Scientist: A phenylalanine sits on a strand of this target, near an isoleucine and several arginines. The protein is a phage tail terminator family protein from Eubacteriales, possibly a single domain, and we start with a 63-residue minibinder.

Target: MLNDILNAVTVRLNELFGENYTIYTDKAGQEFQKPCFFVRISETSERPTIGRRYFRRTGIAIQYFPIEKSSREENQVLDILMEGMESVALENGRQLSGTNRKSGAEEGILTFYVNYDQFIVKEKEEAPMEELEMKGGIV

Starting binder: SNANLTPKQFIMLIDDVLEIAPHDLDFLRETLARIDDYGLTKKDAKKYRKKVKKAIKEEEARQ

Predicted complex (target, then binder):
Amino acid sequence: MLNDILNAVTVRLNELFGENYTIYTDKAGQEFQKPCFFVRISETSERPTIGRRYFRRTGIAIQYFPIEKSSREENQVLDILMEGMESVALENGRQLSGTNRKSGAEEGILTFYVNYDQFIVKEKEEAPMEELEMKGGIV
Amino acid sequence: SNANLTPKQFIMLIDDVLEIAPHDLDFLRETLARIDDYGLTKKDAKKYRKKVKKAIKEEEARQ
């Protein structure tokens, strides 16, 4: 579920900005080629609604790393993100609506935030009695 | 395990909350924002968007 959302965001960013922008989801041991985006999950939480139904929040942070800092370019990127991240498509074709879209600029790093929250249902765990009988041939 | 709601399960959730907890603004607003995320028919999406908007207006007037 979380990796499906990350993938949907990455695909959407590629649609919006094209191949000239590299998109990273993992910072492990590599130099970033600019211009680029770094995408991470910034928050996950769940709250009950009624019954076994929950509301799951998935917060996404998208950092923009330009070749050269430019307020004009940052405003253009923000405009594209604000409109373009209004929804994303999961691999199965289902859409997720982007909510709470906002931005911050921390020490020259433009960071865009959006939530892709979902209502979910949780199933009960079942007892594995047949697995015990199969597992050793013991009765 | 976690499963996304089907269209029918989403409708049931909305109807349950409207009956049991119609003053839950957080739920109503989150539902309205995501009305198109669960594969509802155009008819059902229009119907439930209207119902949820009405419930929001009524609760906002009470506060």

Colleague: That ring is the target's Phe119. Every complex we discuss is a model, and the binding outcomes are predictions drawn from those models, not measurements. Each round is compared with the reference, the best design so far.

Scientist: What does Asp37Ser do to the starting binder?

Colleague: It underperforms badly in silico. Asp37, in the loop after helix 2, hydrogen-bonds to the target's Gln95 and Ser97, packs against Leu96, and reaches Arg94 through a backbone hydrogen bond. With serine, no reliable complex emerges. A shorter, neutral side chain probably cannot sustain that network.

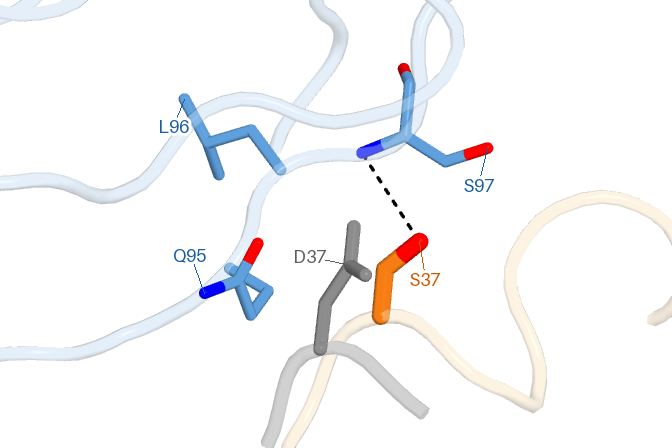
Asp37Ser beside target Gln95, Leu96 and Ser97, with the old side chain gray, the new one orange and target residues blue. Throughout, dashed lines are the polar contacts of just the one model drawn; the text follows the consensus of the predictions, so the two can differ.

Scientist: And Phe10Val + Phe27Ile?

Colleague: The pair underperforms by a wide margin in silico. These rings, one from each of the first two helices, both rest on the target's Phe119, and the variant has no dependable pose. Smaller, beta-branched residues may cover that ring poorly or disturb the helices.

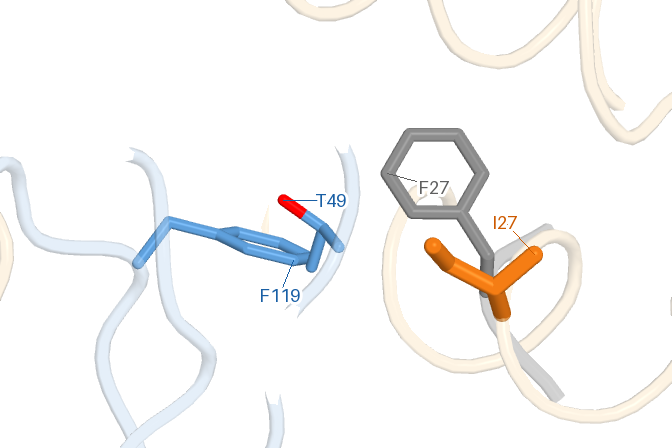
Phe27Ile, overlaid on the earlier pose, with target Thr49 and Phe119.

Scientist: What about Glu30Gln + Arg34Gln in helix 2?

Colleague: In silico, that underperforms severely. Glu30 pairs with the target's Arg57, while Arg34 pairs with its Asp117 and hydrogen-bonds to its Thr99. Both also touch target Phe55. Glutamines cannot form those salt bridges, and the binder's placement becomes uncertain, but we cannot tell which change matters more.

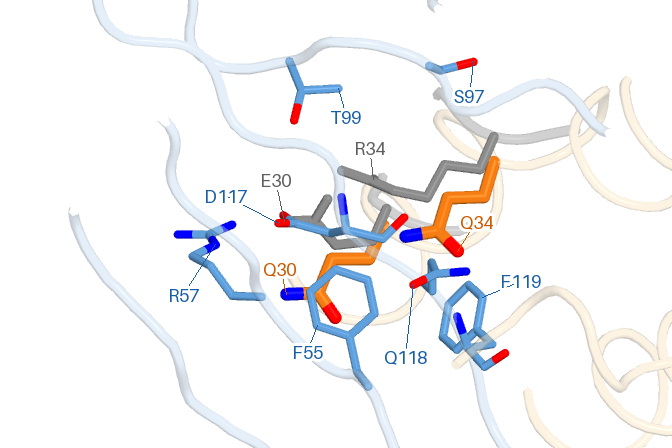
Glu30Gln + Arg34Gln, overlaid on the earlier pose, with target Phe55, Arg57, Thr99 and Asp117.

Scientist: How does Ser1Asp + Gln9Glu fare?

Colleague: It underperforms the reference in silico. Ser1 makes a backbone hydrogen bond with target Glu123, whereas Asp1, in a different pose, meets target Gly51 and Arg52. Binder position 9 has no lasting contact either way. Added negative charge may steer the terminus away from the glutamate.

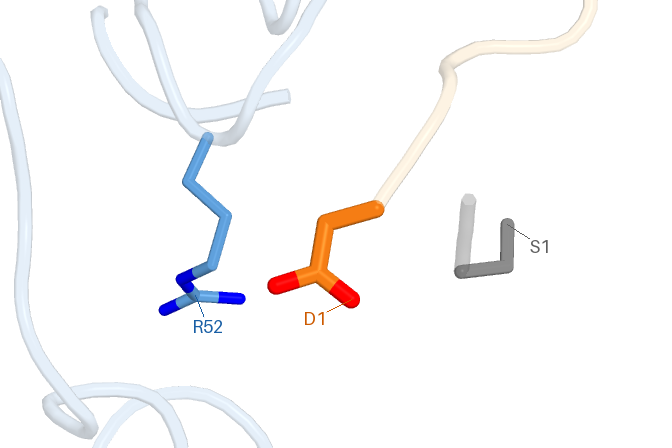
Ser1Asp near target Arg52, with the old binder overlaid on the new pose.

Scientist: Next is Ala3Val + Asp37Arg.

Colleague: That round underperforms in silico. The binder shifts, losing both Ala3's backbone bond to target Val121 and Asp37's network, and neither replacement finds a stable partner. A long cation seems ill suited to a spot near target Arg94, though valine could contribute too.

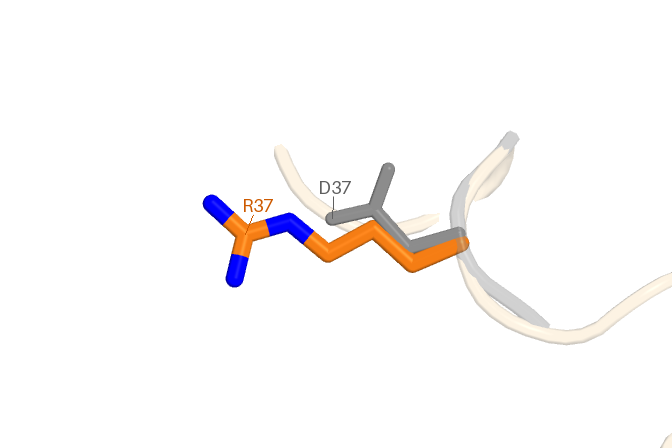
Asp37Arg, with the old binder overlaid on the new pose and no target residue close enough to draw.

Scientist: What happens with Asp16Ala alone?

Colleague: The design underperforms in silico. Asp16, on helix 1, forms a salt bridge with target Arg53. Alanine cannot, and it ends up against target Phe119 in another pose. The charge pair likely helps position the helix.

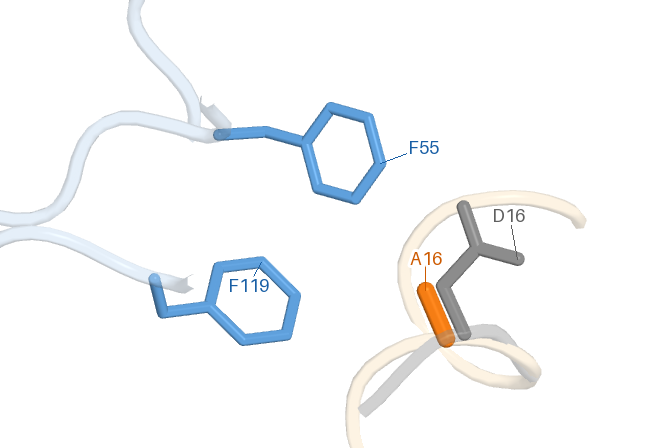
Asp16Ala with target Phe55 and Phe119, the old binder overlaid on the new pose.

Scientist: And Asp36Met + Asp37Glu?

Colleague: Together they underperform sharply in silico, with no trustworthy pose. Asp36 only grazes target Gln95, so I suspect the change at Asp37. Glutamate keeps the charge, but its extra carbon may misplace the carboxylate. Methionine's part remains unknown.

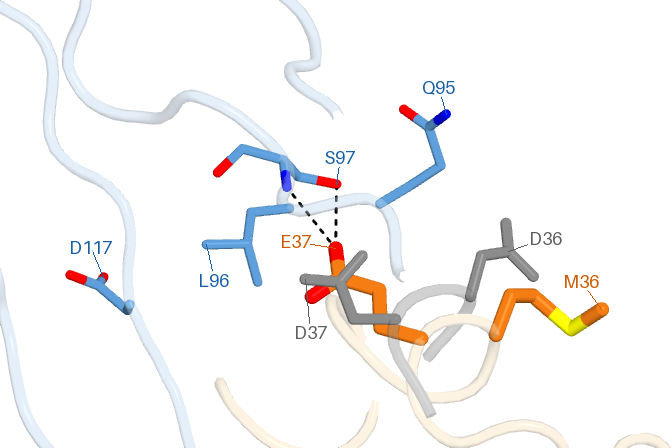
Asp36Met + Asp37Glu beside target Gln95, Leu96, Ser97 and Asp117.

Scientist: Where does Leu5Ile + Phe10Leu land?

Colleague: Far behind: it underperforms in silico. Leu5, in the N-terminal loop, lies against target Phe119, Ile120 and Val121, and Phe10 also touches that ring. The variant cannot be placed reliably. Both replacements are hydrophobic, so shape may matter here as well as oiliness.

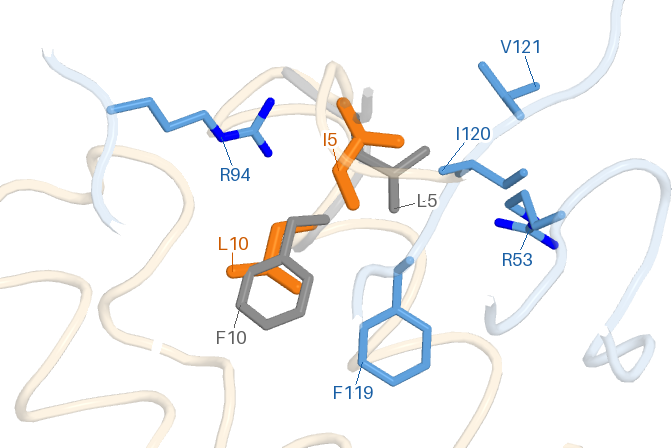
Leu5Ile + Phe10Leu, overlaid on the earlier pose, with target Phe119, Ile120 and Val121.

Scientist: How about Phe27Leu + Asp37Leu?

Colleague: This combination underperforms in silico. Leu27 keeps the contact with target Phe119 and adds Thr49, but Leu37 merely brushes target Arg94, Gln95 and Ser97. Binder Asp24 gains a salt bridge to target Arg47, while binder Glu30, Ala33 and Arg34 each lose a polar contact. The missing hydrogen bonds at position 37 look like the larger cost.

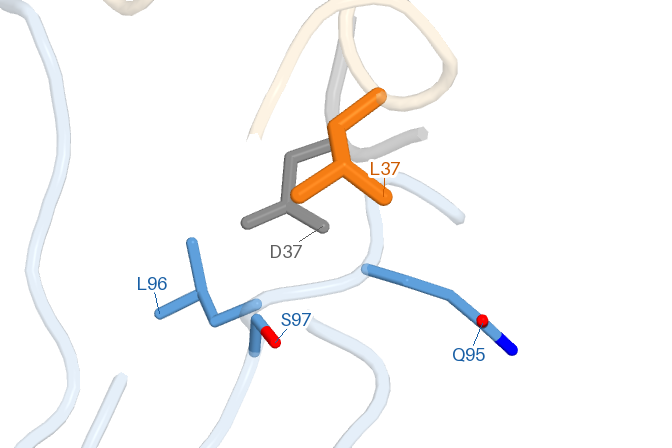
Asp37Leu beside target Gln95, Leu96 and Ser97.

Scientist: What comes of Ala3Arg + Asp16Glu?

Colleague: It outperforms the start in silico and becomes the reference, with both changes carried forward. Arg3 retains the backbone bond to target Val121 and adds packing and a salt bridge with target Glu123. Glu16 preserves the pairing with target Arg53. The added charge pair is a plausible cause, though neither change is tested alone.

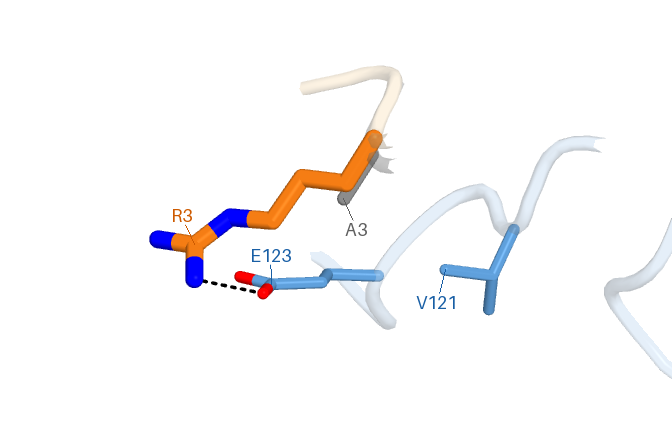
Ala3Arg with target Val121 and Glu123.

Scientist: From there, Asn2Arg + Glu30Lys?

Colleague: In silico it underperforms heavily. Asn2 packs against target Ile120 and Lys122, and Glu30 pairs with target Arg57. In the altered pose, Arg2 has no steady partner and Lys30 only skims target Ile50 and Gly51. Both changes put positive charge by basic residues, so repulsion is plausible.

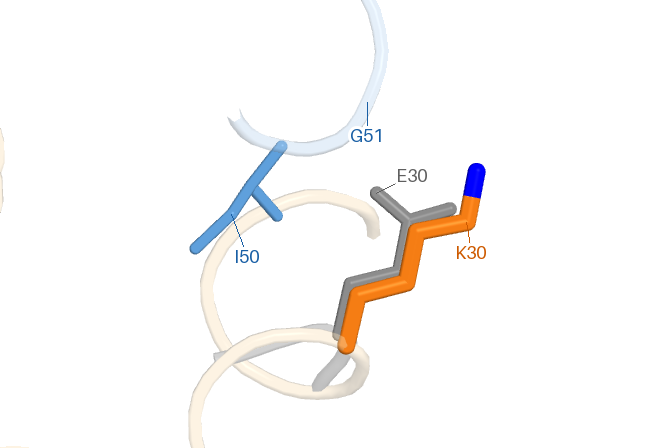
Glu30Lys near target Ile50 and Gly51, with the old binder overlaid on the new pose.

Scientist: And Leu5Ile + Ala33Arg?

Colleague: That underperforms greatly in silico. The binder moves, and Ile5 trades leucine's seat on target Phe119, Ile120 and Val121 for glancing contact with Thr49 and Ile50. Arg33, on helix 2, loses alanine's backbone bond to target Ser97. Branching at position 5 or bulk at 33 could be responsible.

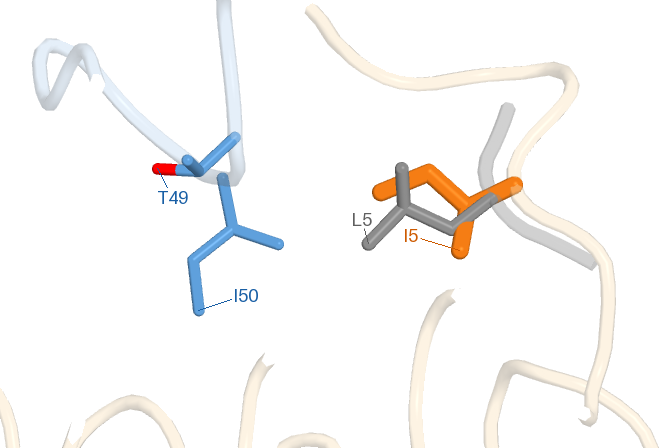
Leu5Ile near target Thr49 and Ile50, with the old binder overlaid on the new pose.

Scientist: What does Leu13Phe do?

Colleague: This single change outperforms the reference in silico and is kept. On helix 1, leucine touches target Arg53 and Phe119, while phenylalanine also reaches Thr49 and Ile50. The broader ring probably fills that space better. Its neighbors adjust: binder Glu16 gains contact with target Ile50 as Val17 loses it, binder Phe10 leaves target Phe119, and binder Glu30 parts from target Arg57.

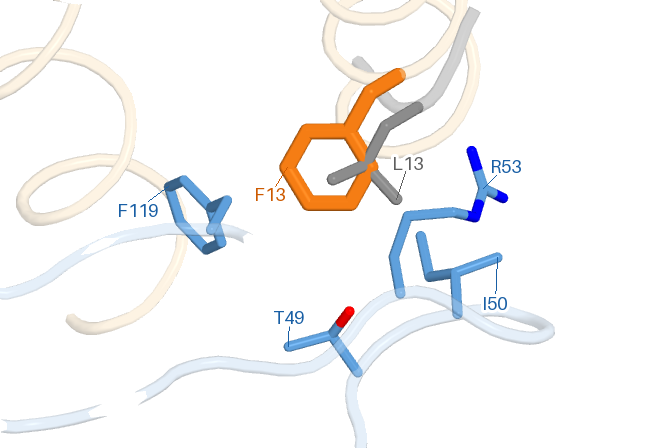
Leu13Phe among target Thr49, Ile50, Arg53 and Phe119.

Scientist: Then Glu16Leu + Ala33Arg?

Colleague: The pair underperforms drastically in silico, leaving no credible pose. Leucine might preserve Glu16's packing on target Ile50, but it cannot pair with target Arg53. Arginine also replaces the small residue by target Ser97 again, so the blame cannot be divided.

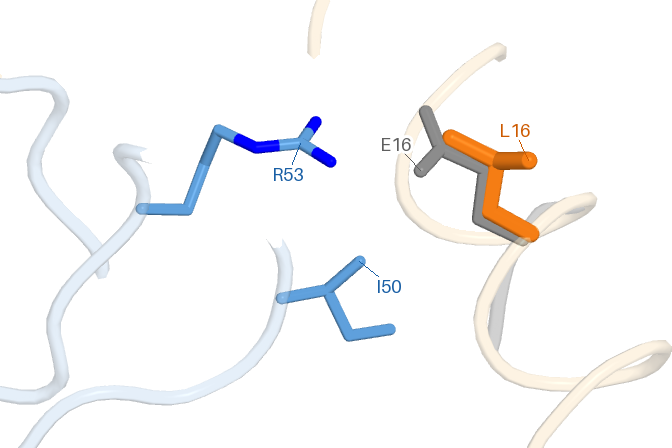
Glu16Leu, overlaid on the earlier pose, with target Ile50 and Arg53.

Scientist: How does Phe27Leu + Arg34Val compare?

Colleague: It outperforms the reference in silico, so both changes stay. Leu27 holds target Thr49 and Phe119 but releases Ile50. Val34 still packs on target Asp117 and Phe119, giving up arginine's salt bridge, hydrogen bonds and contact with target Phe55. Binder Thr31 now reaches target Phe119, and binder Val17 regains target Ile50. Binder Asn4 switches its hydrogen bond from target Gln118 to Arg94, as binder Leu5 loses its backbone bond there. Smaller side chains may let helix 2 fit more snugly over the ring, though neither earns the credit alone.

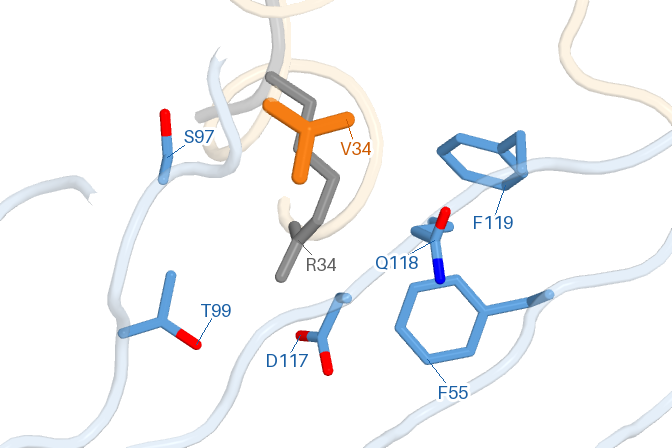
Arg34Val with target Phe55, Thr99, Asp117 and Phe119.

Scientist: What about Phe13Leu + Asp36Phe?

Colleague: It roughly ties in silico, and the reference stands. Leu13 keeps target Arg53 and Phe119 but drops Thr49 and Ile50, while Phe36, like the aspartate, hardly meets target Gln95. The contacts don't explain the tie. The ring at 13 may matter less now, or Phe36 may compensate.

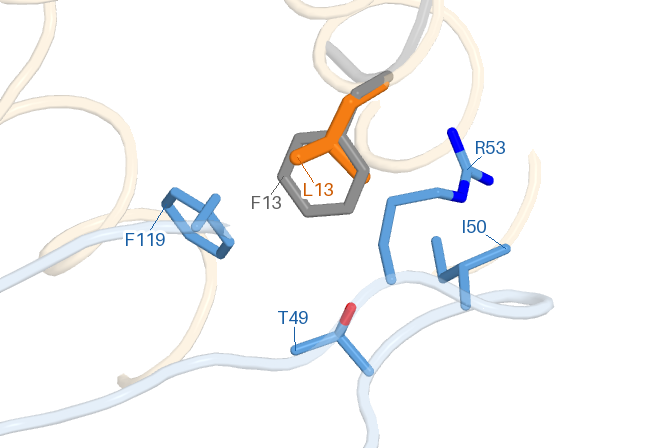
Phe13Leu among target Thr49, Ile50, Arg53 and Phe119.

Scientist: And Asn2Leu?

Colleague: On its own, it underperforms dramatically in silico. Asn2 rests against target Ile120, but the pose changes and leucine makes no persistent contact. Asparagine may favor a loop shape that aligns the neighboring backbone with the target, since one lost contact hardly explains so much.

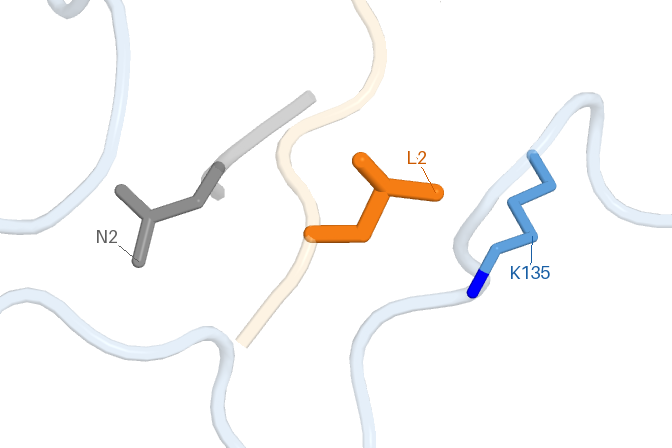
Asn2Leu near target Lys135, with the old binder overlaid on the new pose.

Scientist: Which design comes out best overall?

Colleague: The one carrying Ala3Arg + Leu13Phe + Asp16Glu + Phe27Leu + Arg34Val. It far outperforms the start in silico, and its interface is predicted with confidence.

Final binder: SNRNLTPKQFIMFIDEVLEIAPHDLDLLRETLAVIDDYGLTKKDAKKYRKKVKKAIKEEEARQ

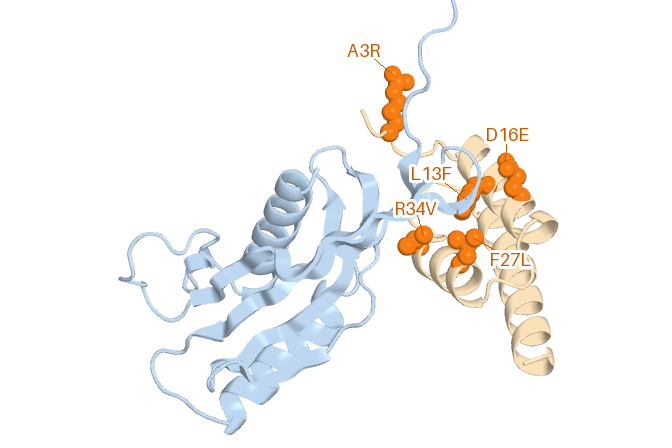
The whole final complex, with the target pale blue, the binder pale orange and side chains that differ from the start as orange spheres.

Scientist: So what does this target want from a binder?

Colleague: The predictions favor a largely hydrophobic cover over target Phe119, built from binder Leu5, Phe13, Leu27, Thr31 and Val34, with Phe13 extending to target Thr49 and Ile50. Around it, they favor matched charges: binder Arg3 facing target Glu123, an acid at binder position 16 facing target Arg53, and binder Glu30 facing an arginine, target Arg47 in the final model. Binder Asp37 supplies a short carboxylate for target Gln95 and Ser97, and the N-terminal loop, with Asn2 intact, pairs its backbone with target Val121 and Glu123.

They argue against replacing the binder's Asn2 or Asp37, or removing the acid at 16. More tentatively, since these appear only in paired changes, they disfavor isoleucine at binder position 5, smaller residues at 10, loss of the acid at 30 and arginine at 33.